The target is a DUF559 domain-containing protein from Salipiger, possibly just one domain of the full protein. The site is a surface of helices, strands and adjoining loops, and the binder is a nanobody with three binding loops, CDR1 to CDR3.

Target sequence: MRQSFFQTYDARILRQVPTPAEAQLWQALRRRQLGGAKFRRQAPVGPWLLPFVCARARLAVVLYDDATVRAEAQEMHSGLRARGWRVLWLAEDAVCADPAGALTTIEEALNND

Starting nanobody: EVQLVESGGGVVQPGGSLRLSCVASRIPLFVLEIAWYRQTPGNQRDWLATIDIFDEQKYADSVKGRFTVSRDNAKNTVYLQMNSLRPEDTALYYCRDEDIFYWGQGTLVTVSS

Here is the predicted structure of the unmutated complex.
Amino acid sequence: MRQSFFQTYDARILRQVPTPAEAQLWQALRRRQLGGAKFRRQAPVGPWLLPFVCARARLAVVLYDDATVRAEAQEMHSGLRARGWRVLWLAEDAVCADPAGALTTIEEALNND
Amino acid sequence: EVQLVESGGGVVQPGGSLRLSCVASRIPLFVLEIAWYRQTPGNQRDWLATIDIFDEQKYADSVKGRFTVSRDNAKNTVYLQMNSLRPEDTALYYCRDEDIFYWGQGTLVTVSS
């Protein structure tokens, strides 16, 4: 079952294992490999625990699948925007099917203002 | 790859109607704020209409009452219904993601008298 985007008391008990897509992206994002950008994984922003953020670009990269609760995703997106963050959503299966394309999308988002 | 793809442009007589589509790929539309713009040669892109994640719509005065923006989240598509078209509506029409600023390639509308 896909874990909620919200930080909860249970997050410590239900320690999240990275999805295959998250693991794949991290290998390419870490150590400033993508355009020199510094990414952090599993980063708290407000009440949310986000898979990847680049603080300098105010960019959050979030993955979703069929289990993603739409109302929670909308609330998180709106809350992040209110806090000055841009949010890029990538489908889990799209990342797995085309990791290079996903990285291109992230790099484009980094370069847009 | 995340893309916005416009379609539905064409040639129409004054007073006619067209419906443009903006299909979002690999990003769920229910978290996207989408705006429509148009551009004539040698000019800036002009904002026309916006639909936010809560389905609230805004329109430029020049198109209010003639154009309607809507979306179908099941098809991941935003529409621009253009009625009572005039020759001055001839332009290249674009949609844009108002969060991370992705543009499509545009779709041409020609209103010929």

Numbering runs sequentially along each chain, not by an antibody scheme. Every structure and every effect on binding here is computed, not measured. Each step mutates the working design, the best nanobody so far, and is compared with it.

Problem: What does P28M+E33Y+D99E, spanning CDR1 and CDR3, do to the starting design?

Solution: It is predicted to be neutral, so the starting design stays. Tyr33 gives up a salt bridge to target Arg81 and packs against it instead. Met28 trades packing on target Tyr64 and Trp89 for a backbone hydrogen bond to Tyr64. The longer Glu99 keeps its links to target His77 and Arg81 and reaches Arg86 and Val87. Gains and losses may cancel.

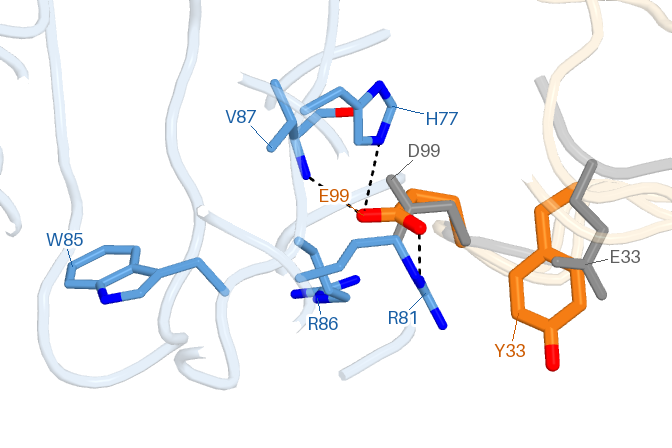
D99E and E33Y near target His77, Arg81 and Arg86, with old side chains gray, new ones orange and target residues blue. Each close-up shows one of several predicted models, with close polar atoms joined by dashes; the text follows the consensus of the predictions, so the two can differ.

Problem: How does the conservative pair V31I+I100L fare?

Solution: It ranks lower and is dropped. The binder's Val31 sits among target Ala73, Gln74, His77 and Trp89, while its Ile100 rests on target Leu88. The variant has no reliable pose, so contacts cannot show which mutation is responsible.

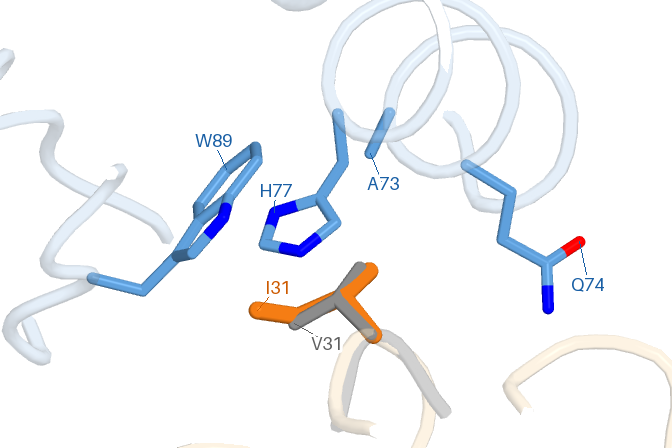
V31I beside target Ala73, Gln74, His77 and Trp89.

Problem: What follows from two large aromatics in CDR1, P28W+V31Y?

Solution: The modelled interaction gets weaker. Both original residues pack against target Trp89, and enlarging them together might crowd the loop, but the variant's placement is too uncertain to confirm this.

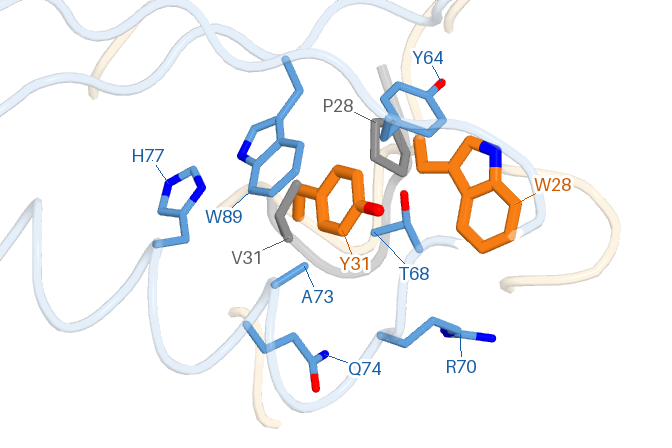
V31Y and P28W, laid onto the earlier design's pose, near target Tyr64, Arg70 and Trp89.

Problem: What happens when one phenylalanine shrinks and another grows, in F30S+F101W?

Solution: The pair is predicted to be deleterious. The binder's Phe30 lies against target Arg70 and Gln74, and its Phe101 against target Asp113. No dependable pose emerges, leaving the cause open.

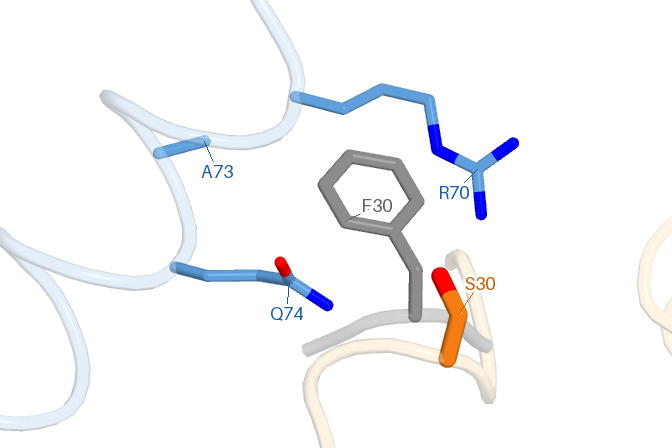
F30S, laid onto the earlier design's pose, near target Arg70, Ala73 and Gln74.

Problem: What does I100L do alone in CDR3?

Solution: It ranks higher and becomes the working design. Like isoleucine, Leu100 packs on target Leu88 and hydrogen bonds through its backbone to target Asn112. The binder's Phe101 gains a backbone bond to Asn112, although contacts with target Thr105 and Asp113 are lost. Leucine branches farther from the backbone, which may let the loop settle better. This also casts suspicion on V31I in the earlier pair.

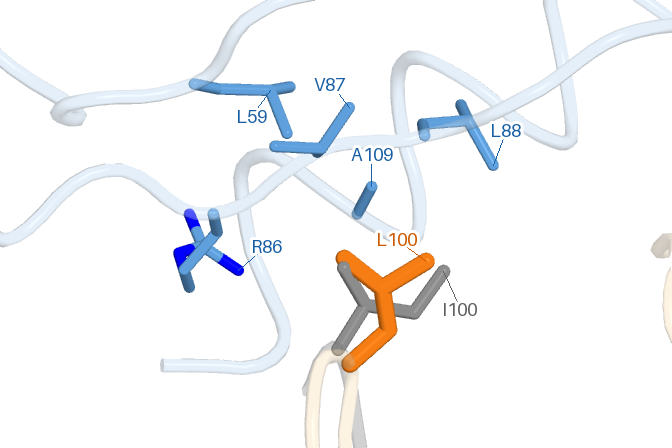
I100L beside target Leu59, Leu88 and Ala109.

Problem: How does CDR2 respond to I53F?

Solution: The modelled interaction weakens, so Ile53 stays. Phe53 extends its packing from target Gln74 to His77 and Ser78, but the binder's Phe30 loses its packing on Gln74, and its Phe54 leaves Ser78. The ring seems to gain contacts at its neighbours' expense.

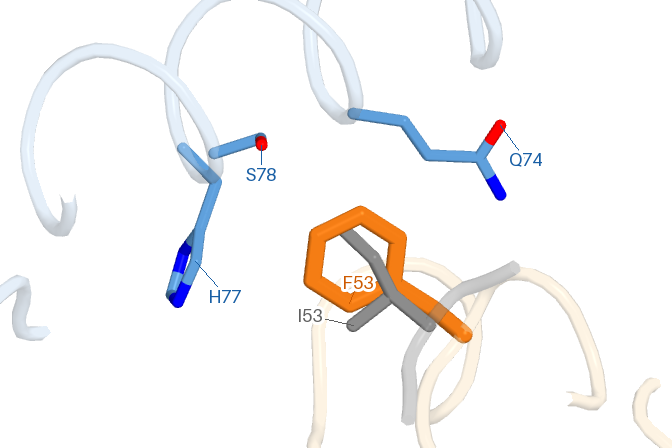
I53F against target Gln74, His77 and Ser78.

Problem: What comes of Y102W in CDR3?

Solution: The ranking hardly moves, and the mutation is not kept. The binder's Tyr102 only grazes target Thr105, Glu108, Ala109 and Asn112. Tryptophan packs on Ala109, apparently too small a gain to matter.

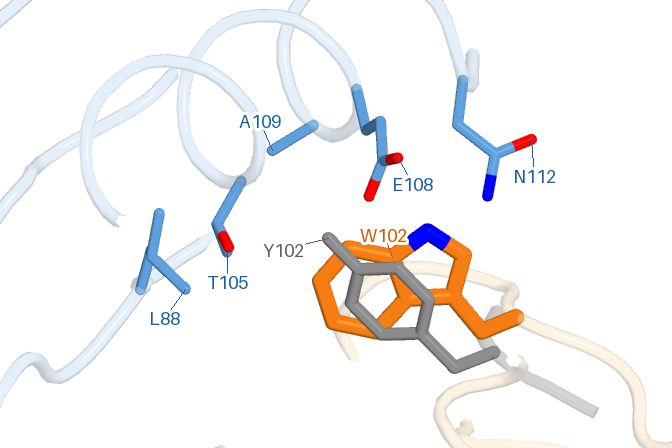
Y102W near target Thr105, Glu108, Ala109 and Asn112.

Problem: What is the effect of two small polar replacements, V31S+Y102N?

Solution: They are predicted to be strongly deleterious, and the pose becomes uncertain. Serine removes nonpolar surface that valine presents to target Ala73 and Trp89. Since the binder's Tyr102 makes little contact, position 31 is the likelier cause, though this step cannot separate them.

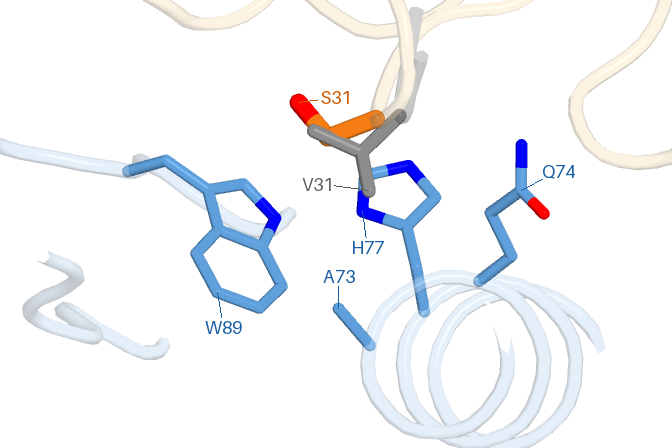
V31S beside target Ala73, His77 and Trp89.

Problem: Where does F30S+V31L, within CDR1, rank?

Solution: It ranks higher, and both mutations are carried forward. Ser30 keeps only faint contact with target Arg70 and Gln74. Leu31 retains packing on target Ala73 and Trp89 and the backbone bond to His77. Elsewhere, the binder's Arg26 gains a salt bridge to target Asp98, and its Glu33 and Ile53 pack on target Arg81 and Ser78, respectively. The loop may have reseated, but neither mutation can take sole credit.

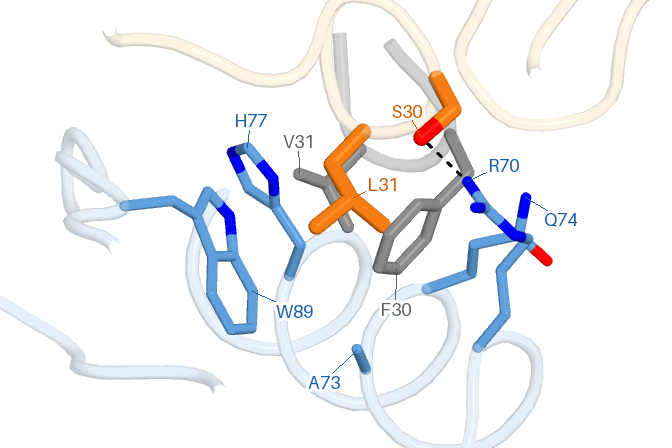
V31L and F30S near target Arg70, Ala73, Gln74 and Trp89.

Problem: What happens with the single mutation L31F?

Solution: The modelled interaction gets much weaker, and Leu31 stays. Phe31 leaves target Ala73, Trp89 and His77 and lands on Leu90 and Ala94, while the binder's Ile53 also loses His77. With these neighbours in the loop, the ring appears to push the binder into a different pose.

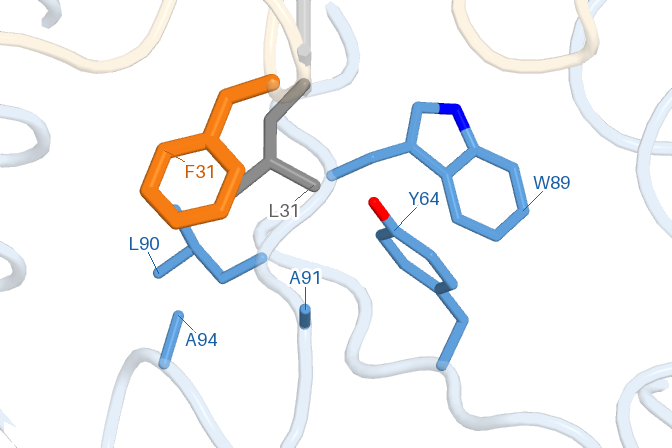
L31F, with the old binder laid onto the new pose, near target Trp89, Leu90 and Ala94.

Problem: How does P28K+F54K+D99E, touching all three loops, compare?

Solution: It ranks far lower and is discarded. Lysines replace the proline on target Tyr64 and Trp89 and the phenylalanine on target Gln74 and Ser78. Losing that packing and adding positive charge at an arginine-rich site could both hurt, but there is no trustworthy pose to check. D99E has already appeared in a neutral set, making it a weaker suspect.

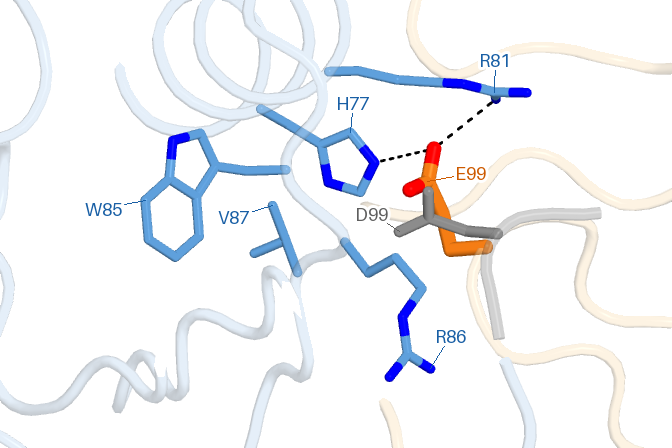
D99E near target His77, Arg81 and Arg86.

Problem: What does P28L+L31F+L32Y make of CDR1?

Solution: The modelled interaction gets much stronger, giving a new working design. Phe31 now packs on target Tyr64, Arg70 and Trp89 and keeps the backbone bond to His77. Leu32 scarcely reaches that histidine, whereas Tyr32 packs on both His77 and Trp89 and hydrogen bonds to the latter's backbone. Leu28 touches target Tyr64 but not Trp89. Because L31F alone fares badly, its value evidently depends on its neighbours: perhaps removing proline makes room, or tyrosine anchors the loop.

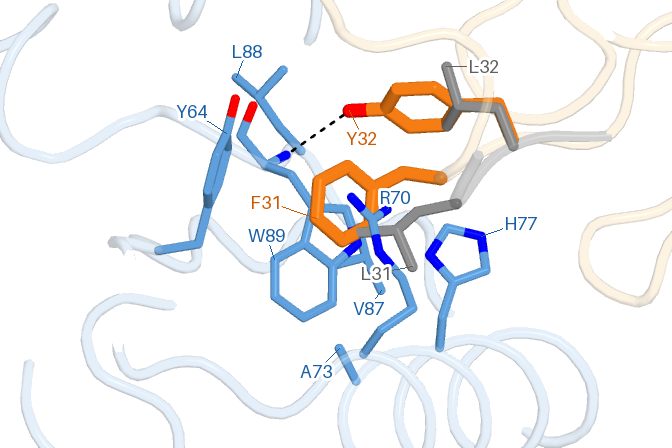
L31F and L32Y among target Tyr64, Arg70, His77 and Trp89.

Problem: What about two tryptophans, F31W+Y102W?

Solution: The pair is predicted to be beneficial and is kept. Trp31 adds target Ala73 to the packing on Tyr64, Arg70 and Trp89, though the backbone bond to His77 goes. Trp102 lies on target Thr105, Glu108 and Ala109, and the binder's framework Val2 packs on Thr105 again. Broader rings plausibly cover both patches better. Y102W alone is neutral in an earlier design, but its share here is unknown.

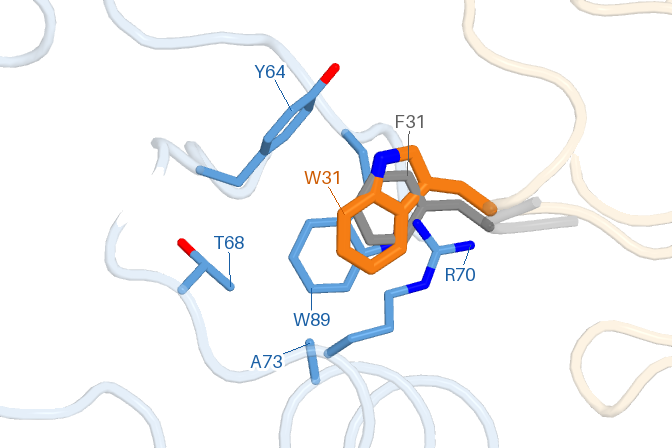
F31W among target Tyr64, Arg70, Ala73 and Trp89.

Problem: What does I53Y change in CDR2?

Solution: The ranking stays about level, so isoleucine remains. Tyr53 preserves the contacts with target Gln74 and His77, adds packing on Ser78 and hydrogen bonds to that serine's backbone. As with phenylalanine, extra contact here brings no predicted gain.

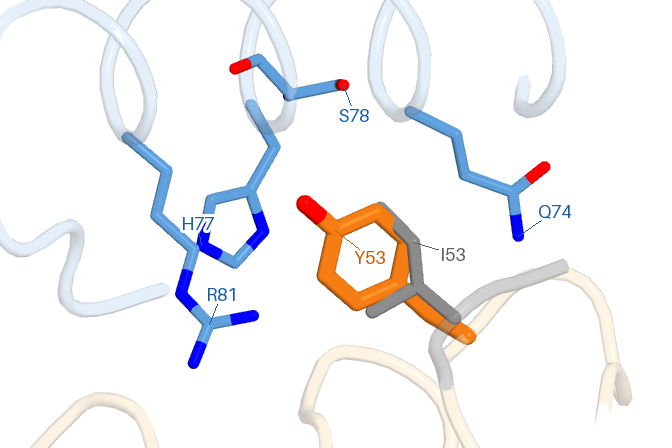
I53Y against target Gln74, His77 and Ser78.

Problem: How does the working design take W31L?

Solution: The mutation is predicted to be highly deleterious, and Trp31 stays. Leucine recovers the backbone bond to target His77 and still touches Trp89, but loses Tyr64, Arg70 and Ala73. The binder's Phe101 also stops packing on target Asn112. Although leucine serves in the earlier loop, this version seems to depend on a broad ring.

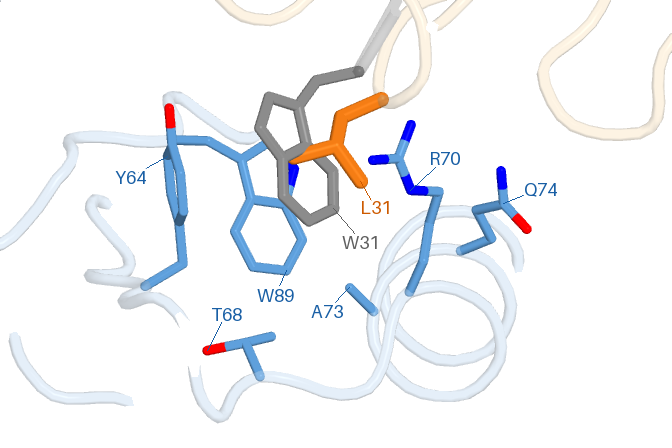
W31L near target Tyr64, Arg70, Ala73 and Trp89.

Problem: What results from F54L+D99L+F101D, across CDR2 and CDR3?

Solution: It ranks lower and is set aside. Leu54 shifts from target Ser78 toward Arg70 and Ala71. Leu99 swaps a hydrogen bond to target His77 and a salt bridge to Arg81 for packing and a backbone bond to Val87. Asp101 takes up a bridge to Arg81 but loses packing on target Asn112 and Asp113, and the binder's Arg26 switches from target Asp98 to Glu108. Relocating the acid apparently fails to repay these losses, though no mutation is isolated.

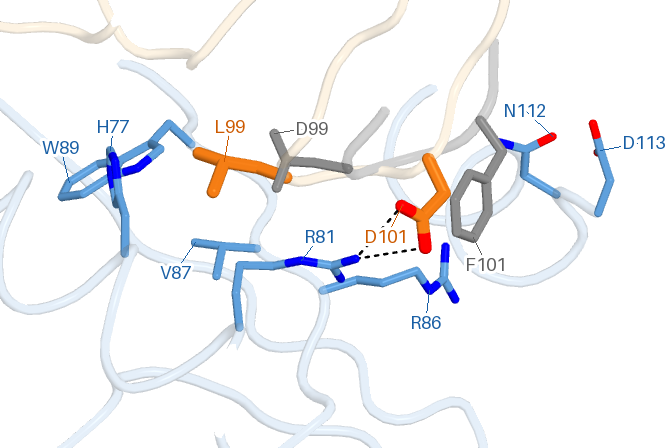
D99L and F101D near target His77, Arg81, Arg86 and Asn112.

The best design overall carries P28L+F30S+V31W+L32Y+I100L+Y102W. It ranks far higher than the start, with a confidently predicted interface.

Final nanobody: EVQLVESGGGVVQPGGSLRLSCVASRILLSWYEIAWYRQTPGNQRDWLATIDIFDEQKYADSVKGRFTVSRDNAKNTVYLQMNSLRPEDTALYYCRDEDLFWWGQGTLVTVSS

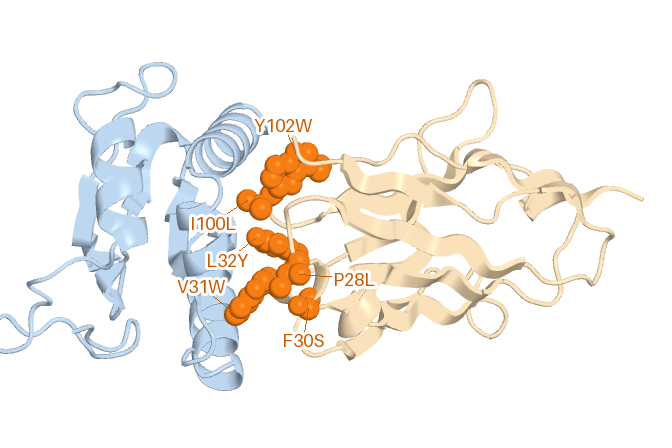
The final complex, with the target pale blue, the binder pale orange and side chains that differ from the start as orange spheres.

The predictions favor a CDR1 that covers target Tyr64, Arg70, Ala73, His77 and Trp89, using a large aromatic at binder position 31 together with Leu28 and Tyr32. A small polar residue suffices at 30. In CDR3 they favor leucine at 100 against target Leu88, with aromatics at 101 and 102 along the target's C-terminal end. The best design also keeps the acids Glu33 and Asp99 facing target Arg81, Arg26 facing target Asp98, and the hydrophobic Ile53 and Phe54 on the helix around target Gln74.

The predictions argue against shrinking position 31 in the remodelled loop, or placing a ring there without suitable neighbours. Enlarging 53 offers no gain. Lysines at 28 and 54 and the loss of the acid at 99 also look best avoided, though that evidence comes only from combined mutations.